Mutating a minibinder against a YCII-related domain-containing protein

The starting design is a 69-residue helical minibinder that lays its first helix across the helices and strands of its target, a YCII-related domain-containing protein. Every structure described here, and every gain, loss or tie in binding, is a computational estimate rather than a measurement.

Target sequence: MTRYVFLMYDSEDWYNTADEHAIVDEFALHEQFMEAVRAAGADVVGGEALERSSAASTVRRGATGAGGSGSPEPLVTDGPFADTKEALGGFYVIDAPDLDVALRLARVCPAGTVEVRPVMQMPDDAG

Starting binder sequence: GRRSRAERIIAALFHAYLEAYRRGDPEEAARELRRRVPPEDWPRLEAILRRMDEKKLGELARAFLRAER

The two are predicted to dock like this:
């Protein structure tokens, strides 16, 4: 088993227009996804739904170096780090047998775009 | 606004749905969902859950509606 994060990106226009039917349809897709995960011998071990990107804050560490004569202050800005058409809306943490299974599951993960990122394994966790 | 309320309901549903899946305890997830969602949002939440139950979308909706009775 290898652990993956499925980063789910979507257009936030959905929140502007979603009604009860759209919400139910979204959760039907999540139910189908979780069934596919189990059927593949994988498991959903975590996840969260995030608020809109307008609720995000971004902190950039200040520069340190020859050009700076004092301690730089962190820069805090409203909004997400990336200004893109799709915003990070949530994530799943999935234990899957291998990347091929993880990518197959990502095809049915209910998001406009899914980034599949392996979780770094500790050497003694690799079994 | 109403969309902001919908967003809170969606977040609460996702969290409860995931907890029901992970723990295999839809009754506890339903209690948690009721605790997280303010009472003024319960009519809309119930309407969503009734439609989910009609579509047979897992045990969470059934557990929530059962406790409502």
């Amino acid at each position: 088993m290898t652990r993956y994060v499925f980063l789910m990106y979507d257009s936030e226009d959905w929140y502007n227009t979603a009604d009860e039917h759209a919400i139910v349809d979204e959760f039907a897709l999540h139910e189908q996804f979780m069934e596919a995960v189990r059927a593949a011998g994988a498991d959903v071990v975590g996840g969260e739904a995030l608020e809109r990107s307008s609720a995000a804050s971004t902190v950039r560490r200040g520069a340190t170096g020859a050009g700076g004569s004092g301690s730089p202050e962190p820069l805090v800005t409203d909004g997400p780090f990336a200004d893109t058409k799709e915003a990070l809306g949530g994530f799943y943490v999935i234990d899957a047998p291998d990347l091929d299974v993880a990518l197959r599951l990502a095809r049915v993960c209910p998001a406009g775009t899914v980034e599949v990122r392996p979780v770094m394994q500790m050497p003694d966790d690799a079994g | 606004g109403r969309r902001s309320r919908a967003e809170r309901i969606i977040a609460a549903l996702f969290h409860a749905y995931l907890e029901a899946y992970r723990r295999g305890d839809p009754e506890e997830a339903a209690r948690e969902l009721r605790r997280r969602v303010p009472p003024e949002d319960w009519p809309r939440l119930e309407a969503i859950l009734r439609r989910m139950d009609e579509k047979k979308l897992g045990e969470l909706a059934r557990a929530f509606l059962r406790a409502e009775r």

Along the binder's helix 1, Ile10, Leu13, Phe14 and Tyr17 cover a largely aromatic surface that includes target Trp14, Tyr15, Phe27 and Tyr92. At one end, binder Glu7 forms a salt bridge with target Arg52, and at the other, binder Arg22 hydrogen bonds to the backbone of target Val45. Helix 3, the following loop and the start of helix 4 run along the target helix bearing Glu20, Val24 and Ala28.

The first variant is R2E/A11H/A47R/K55G. In the binder, Arg2 has no steady contact, Ala11 and Ala47 only graze target Ala49 and Glu20 respectively, and Lys55 lies against target Val24 and pairs with Asp25. The predicted outcome is a tighter binder than the starting design. His11 reaches target Ala49, Leu50 and Glu51 and hydrogen bonds to the Leu50 backbone, while Arg47 forms a salt bridge with target Glu20. These additions plausibly outweigh the lost lysine contacts, though no single mutation can be credited. This variant becomes the working design.

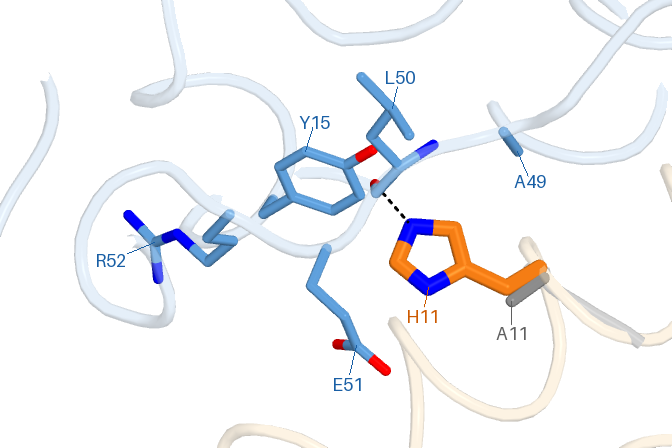
A11H, with the old side chain in gray, the new one in orange, and target residues including Ala49, Leu50 and Glu51 in blue. These views use one predicted model apiece and draw its polar contacts as dashes; the text goes by what most predictions agree on, which may be fewer bonds.

K56T changes the start of helix 4, where the backbone of binder Lys56 hydrogen bonds to target Glu31. Once it is made, the binder is expected to grip more tightly than the working design does. Thr56 keeps that bond, and elsewhere binder Tyr21 and Arg51 pick up target Arg38 and His21 respectively. Threonine is good at capping the beginning of a helix, so it may steady the backbone that faces the target. The mutation is kept.

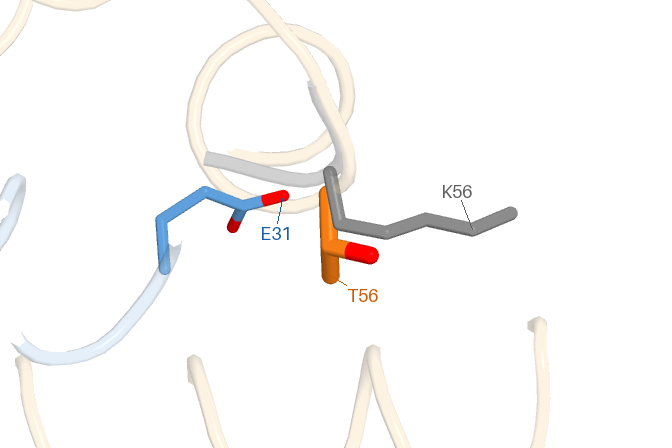
K56T beside target Glu31.

M52L alters a binder loop residue that rests on target Val24 and Phe27. Per the model, it probably does not alter affinity. Leucine touches the same residues, suggesting that either hydrophobic side chain can cover this patch. The working design keeps Met52.

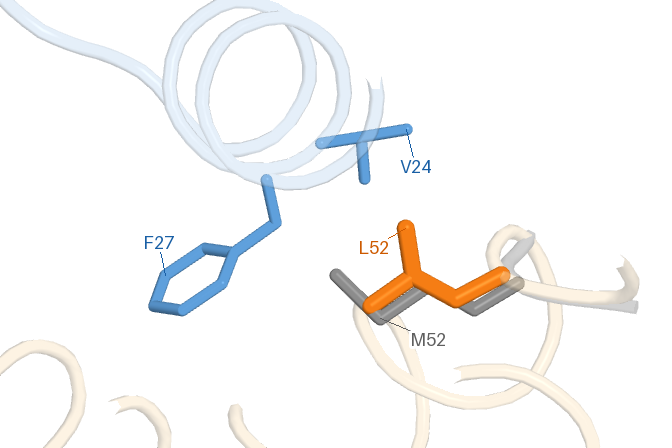
M52L with target Val24 and Phe27.

Next comes L13I/F14Y/R51Y/L57A. Binder Leu13 and Leu57 both touch target Phe27, binder Phe14 sits among target Phe27, His30, Glu48, Ala49 and Tyr92, and binder Arg51 meets target His21 and Val24. Under these mutations, predicted binding is far worse. Tyr14 hydrogen bonds to target Glu26 and His30 but loses Glu48 and Tyr92, Tyr51 loses target His21, and Ala57 no longer reaches target Phe27. The new polar bonds may be poor compensation for the lost packing, but the blame cannot be divided. None of these mutations is kept.

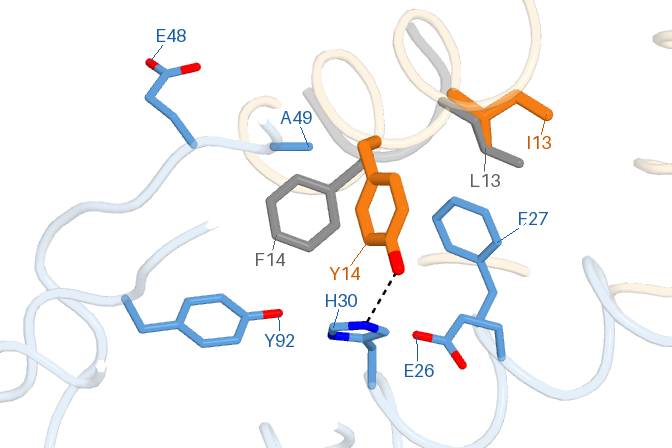
F14Y and L13I with target Glu26, Phe27, His30, Glu48, Ala49 and Tyr92.

R3K/F14L/R51Y/E54F revisits binder Phe14 and Arg51, along with the loop residues Arg3, which touches target Asn16, and Glu54, which skims target Glu31. Introduced into the working design, the set is a large predicted setback and is dropped. Leu14 loses target Glu48 and Tyr92, Tyr51 again loses target His21, and binder Arg22 lets go of target Val45. Replacing Phe14 is a reasonable suspect in both this variant and the previous one, but they also share R51Y.

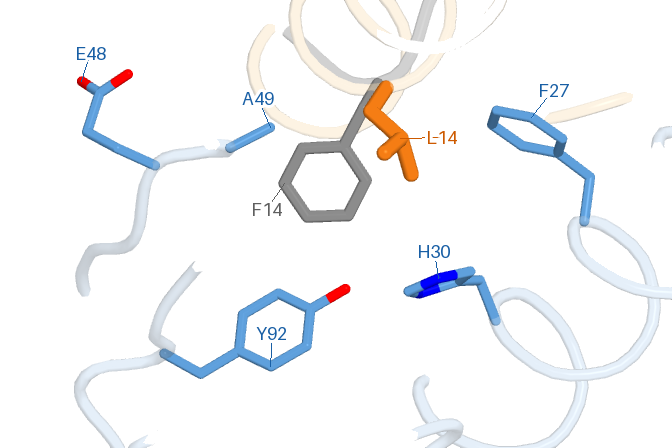
F14L with target Phe27, His30, Glu48, Ala49 and Tyr92.

I48Y is in helix 3, where binder Ile48 lies against target Glu20 and Ile23. The computed result is a binder likely on par with the working design. Tyrosine has the same partners, so the larger ring seems to be tolerated without adding much. Ile48 stays.

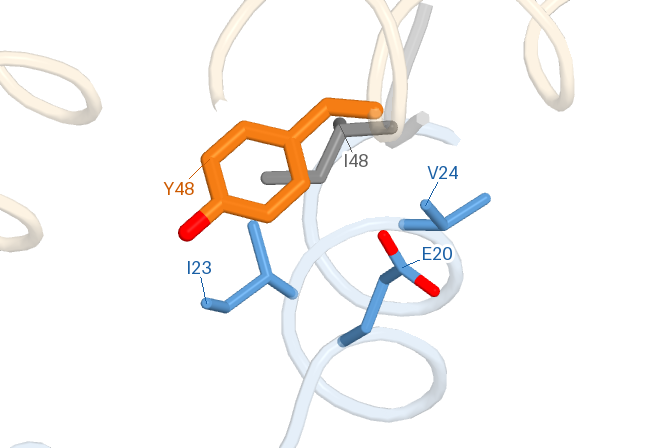
I48Y with target Glu20, Ile23 and Val24.

H11I/T56P replaces binder His11, which contacts target Ala49 and Leu50, and binder Thr56, with its backbone bond to target Glu31. Once both changes are made, the binder is predicted to hold the target more loosely. Ile11 retains the histidine's packing partners and adds target Glu51, but Pro56 loses the hydrogen bond. Proline has no backbone NH to donate, which makes it the likelier cause, although it is not tested alone. Neither mutation is carried forward.

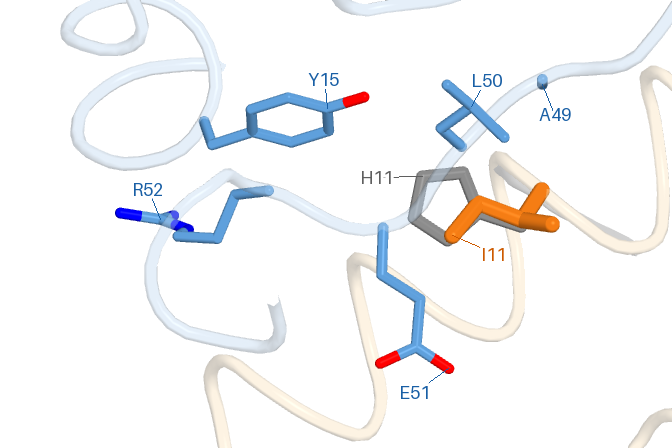
H11I near target Ala49, Leu50 and Glu51.

R51Q removes the helix 3 arginine that hydrogen bonds to target His21 and leans on Val24. According to the model, affinity probably stays about the same. Gln51 keeps only target Val24, so the charge and the histidine contact appear dispensable. Losing that contact is therefore unlikely to explain the R51Y variants, though tyrosine could bring a cost of its own. Arg51 remains.

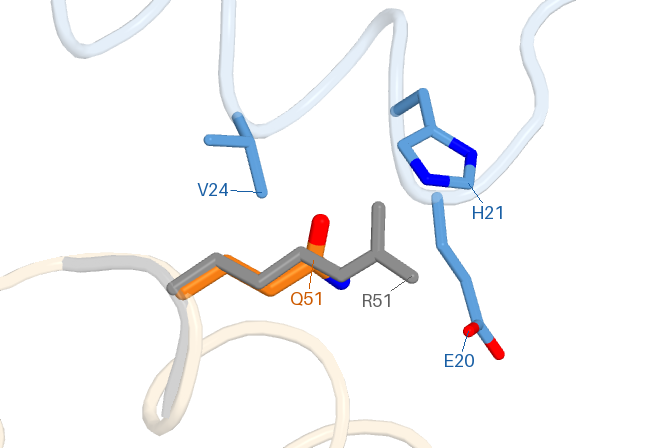
R51Q with target Glu20, His21 and Val24.

I10V trims a helix 1 side chain nestled among target Trp14, Tyr15, Ile23 and Phe27. Under this mutation, modelled binding is essentially unaffected. Valine reaches all the same residues, which may be why the missing carbon matters little. The working design is unchanged.

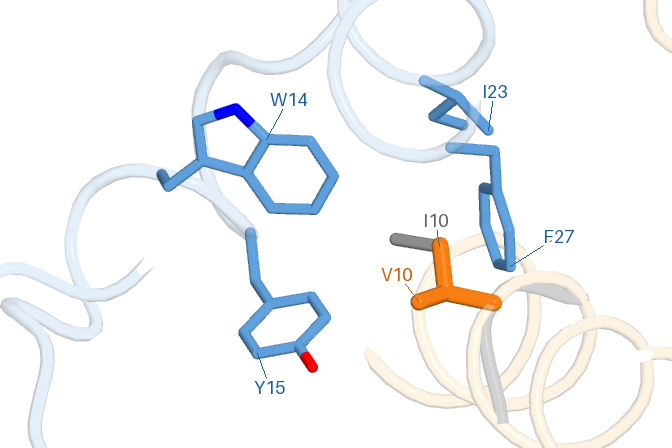
I10V with target Trp14, Tyr15, Ile23 and Phe27.

Y21A/R44S shortens binder Tyr21, which contacts target Met34, Arg38 and Val44, and binder Arg44, which rests against target Glu20. Introduced together, they are a neutral change for predicted binding and are not adopted. Ala21 only brushes target Met34, while Ser44 hydrogen bonds to target Glu20 and binder Arg3 gains a salt bridge to target Glu51. Either the tyrosine contributes less than its contacts suggest, or gains elsewhere offset its loss.

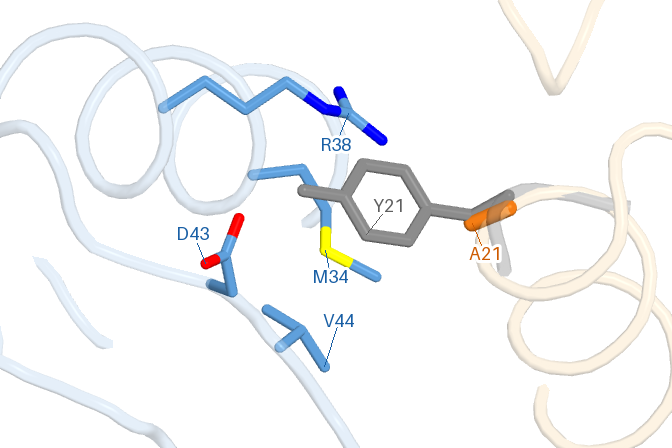
Y21A with target Met34, Arg38, Asp43 and Val44.

I10V/R44S combines two earlier mutations, at binder Ile10 in the aromatic patch around target Trp14 and at binder Arg44 beside target Glu20. The prediction is a tighter binder than the working design. Val10 keeps the isoleucine's partners, and Ser44 again hydrogen bonds to target Glu20. Since I10V alone is neutral, the serine's bond is a plausible source of the gain, although the mutations may depend on each other. Both are carried forward.

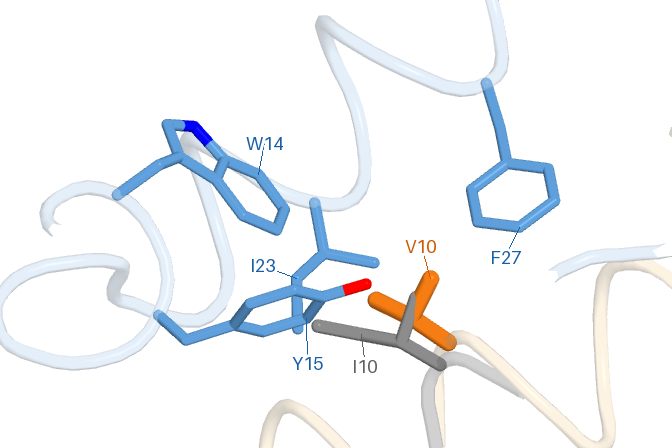
I10V among target Trp14, Tyr15, Ile23 and Phe27.

L57H is in helix 4, where binder Leu57 touches target Phe27 and Glu31 and bonds to the latter through its backbone. With this change made, the expected grip is looser than the working design's. His57 still contacts both residues and hydrogen bonds to the glutamate, but a polar ring is probably a poorer cover for target Phe27. Leu57 stays.

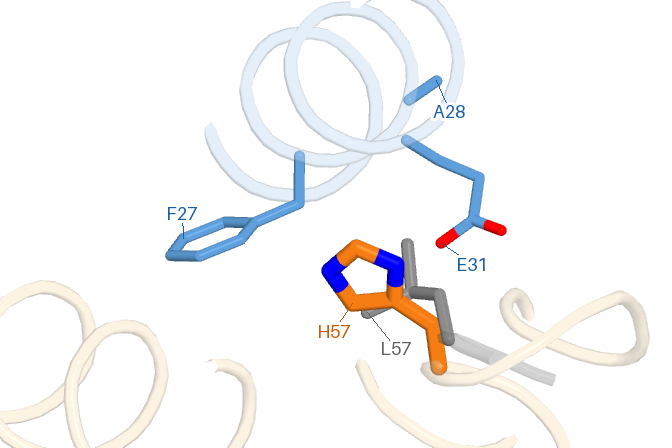
L57H with target Phe27, Ala28 and Glu31.

R3K swaps the binder loop arginine that now forms a salt bridge with target Glu51. Per the model, it probably leaves affinity where it is. Lysine makes the same bridge, suggesting that either positive side chain will serve. Arg3 is retained.

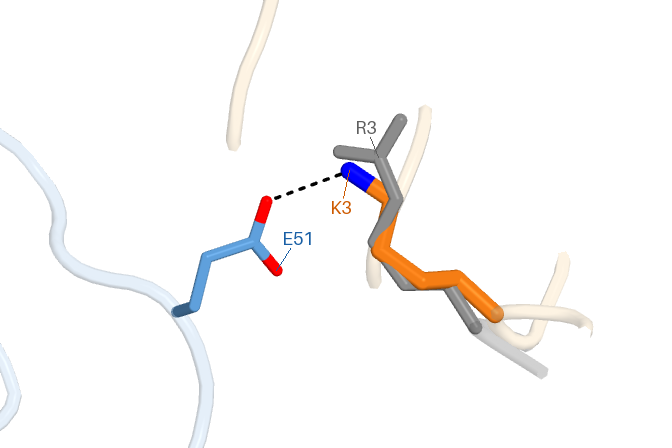
R3K beside target Glu51.

L57R puts a charge in place of the binder leucine lying against target Phe27 and Glu31. Under L57R, computed binding is worse, and the mutation is discarded. Arg57 keeps both neighbors, adds target Ala28 and forms a salt bridge with target Glu31, so the contacts alone do not explain the drop. Taken with L57H, it suggests that stripping water from a polar group here costs more than the new bond returns.

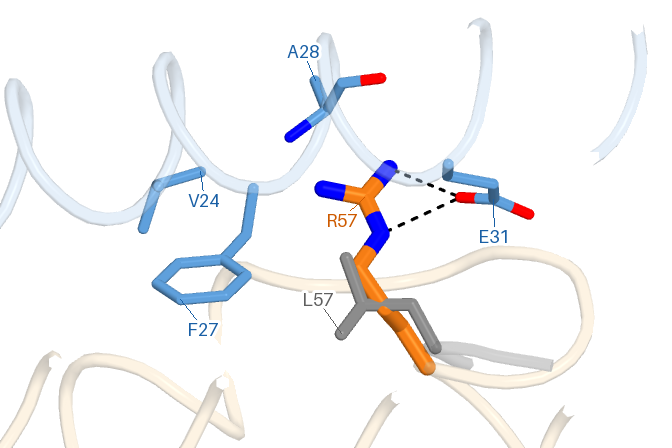
L57R with target Val24, Phe27, Ala28 and Glu31.

V10F enlarges the binder valine that meets target Trp14, Tyr15, Ile23 and Phe27. Introduced into this binder, it is predicted to be neutral. Phe10 trades target Ile23 for Glu26 and keeps the aromatic partners, so the site appears to accept hydrophobic residues of quite different sizes. Val10 stays.

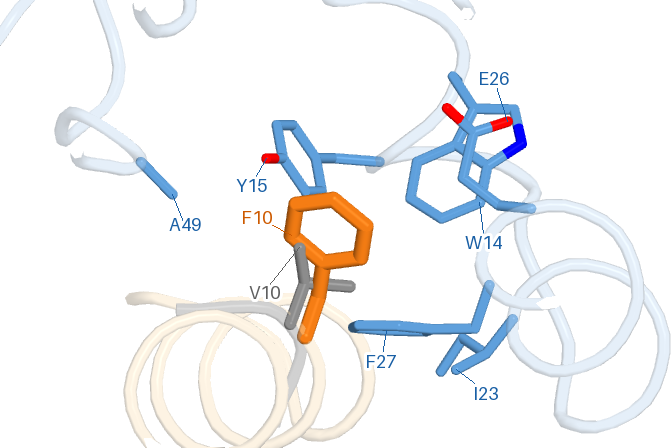
V10F with target residues including Trp14, Tyr15, Ile23, Glu26 and Phe27.

Y17M replaces a helix 1 tyrosine that touches target His30, Glu31 and Met34 and hydrogen bonds to both the side chain and backbone of that glutamate. The modelled outcome is a binder likely tighter than the working design. Met17 gives up those bonds and lies against target Phe27, His30 and Met34. Nearby, binder Phe14 gains contact with target His30, and binder Tyr21 bonds to the backbone of target Val44. A flexible, nonpolar side chain may fit this face of the target helix better and let its neighbors settle. The mutation is kept.

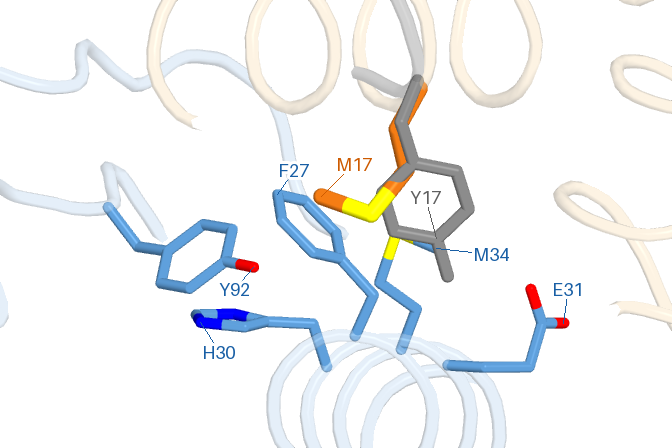
Y17M with target Phe27, His30, Glu31, Met34 and Tyr92.

The best design overall carries R2E/I10V/A11H/Y17M/R44S/A47R/K55G/K56T. It is predicted to bind far better than the starting design, and its interface is modelled with confidence.

Final binder sequence: GERSRAERIVHALFHAMLEAYRRGDPEEAARELRRRVPPEDWPSLERILRRMDEGTLGELARAFLRAER

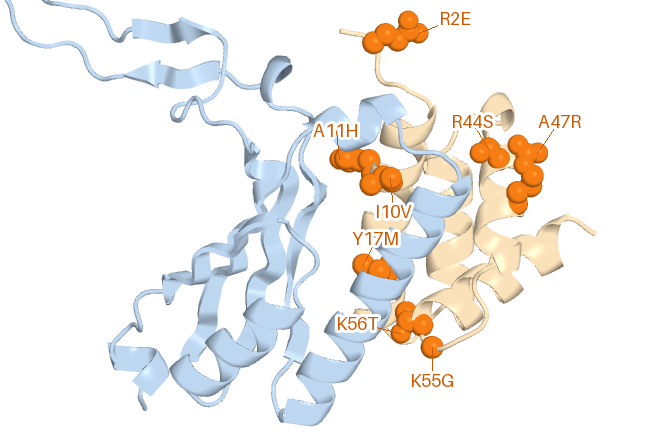
The whole final complex, with the target in pale blue, the binder in pale orange and the side chains that differ from the start as orange spheres.

Against this target, the predictions favor nonpolar cover around target Phe27, supplied by binder positions 10, 13, 14, 17, 52 and 57. Methionine is preferred to tyrosine at 17, and leucine to histidine or arginine at 57. Phenylalanine is the safest choice at 14, although its replacements are only seen alongside other mutations. There is more freedom at 10, which takes valine, isoleucine or phenylalanine, and at 52, which takes methionine or leucine.

Around that core, the favored designs use polar side chains: binder His11 against the target backbone near Ala49, binder Ser44 and Arg47 at target Glu20, and binder Thr56 where helix 4 presents its backbone to target Glu31. Of these, only the threonine's benefit is shown by a single mutation. The predictions argue for caution with proline at binder position 56 and tyrosine at 51, and against trading nonpolar packing near target Phe27 for an extra hydrogen bond or salt bridge.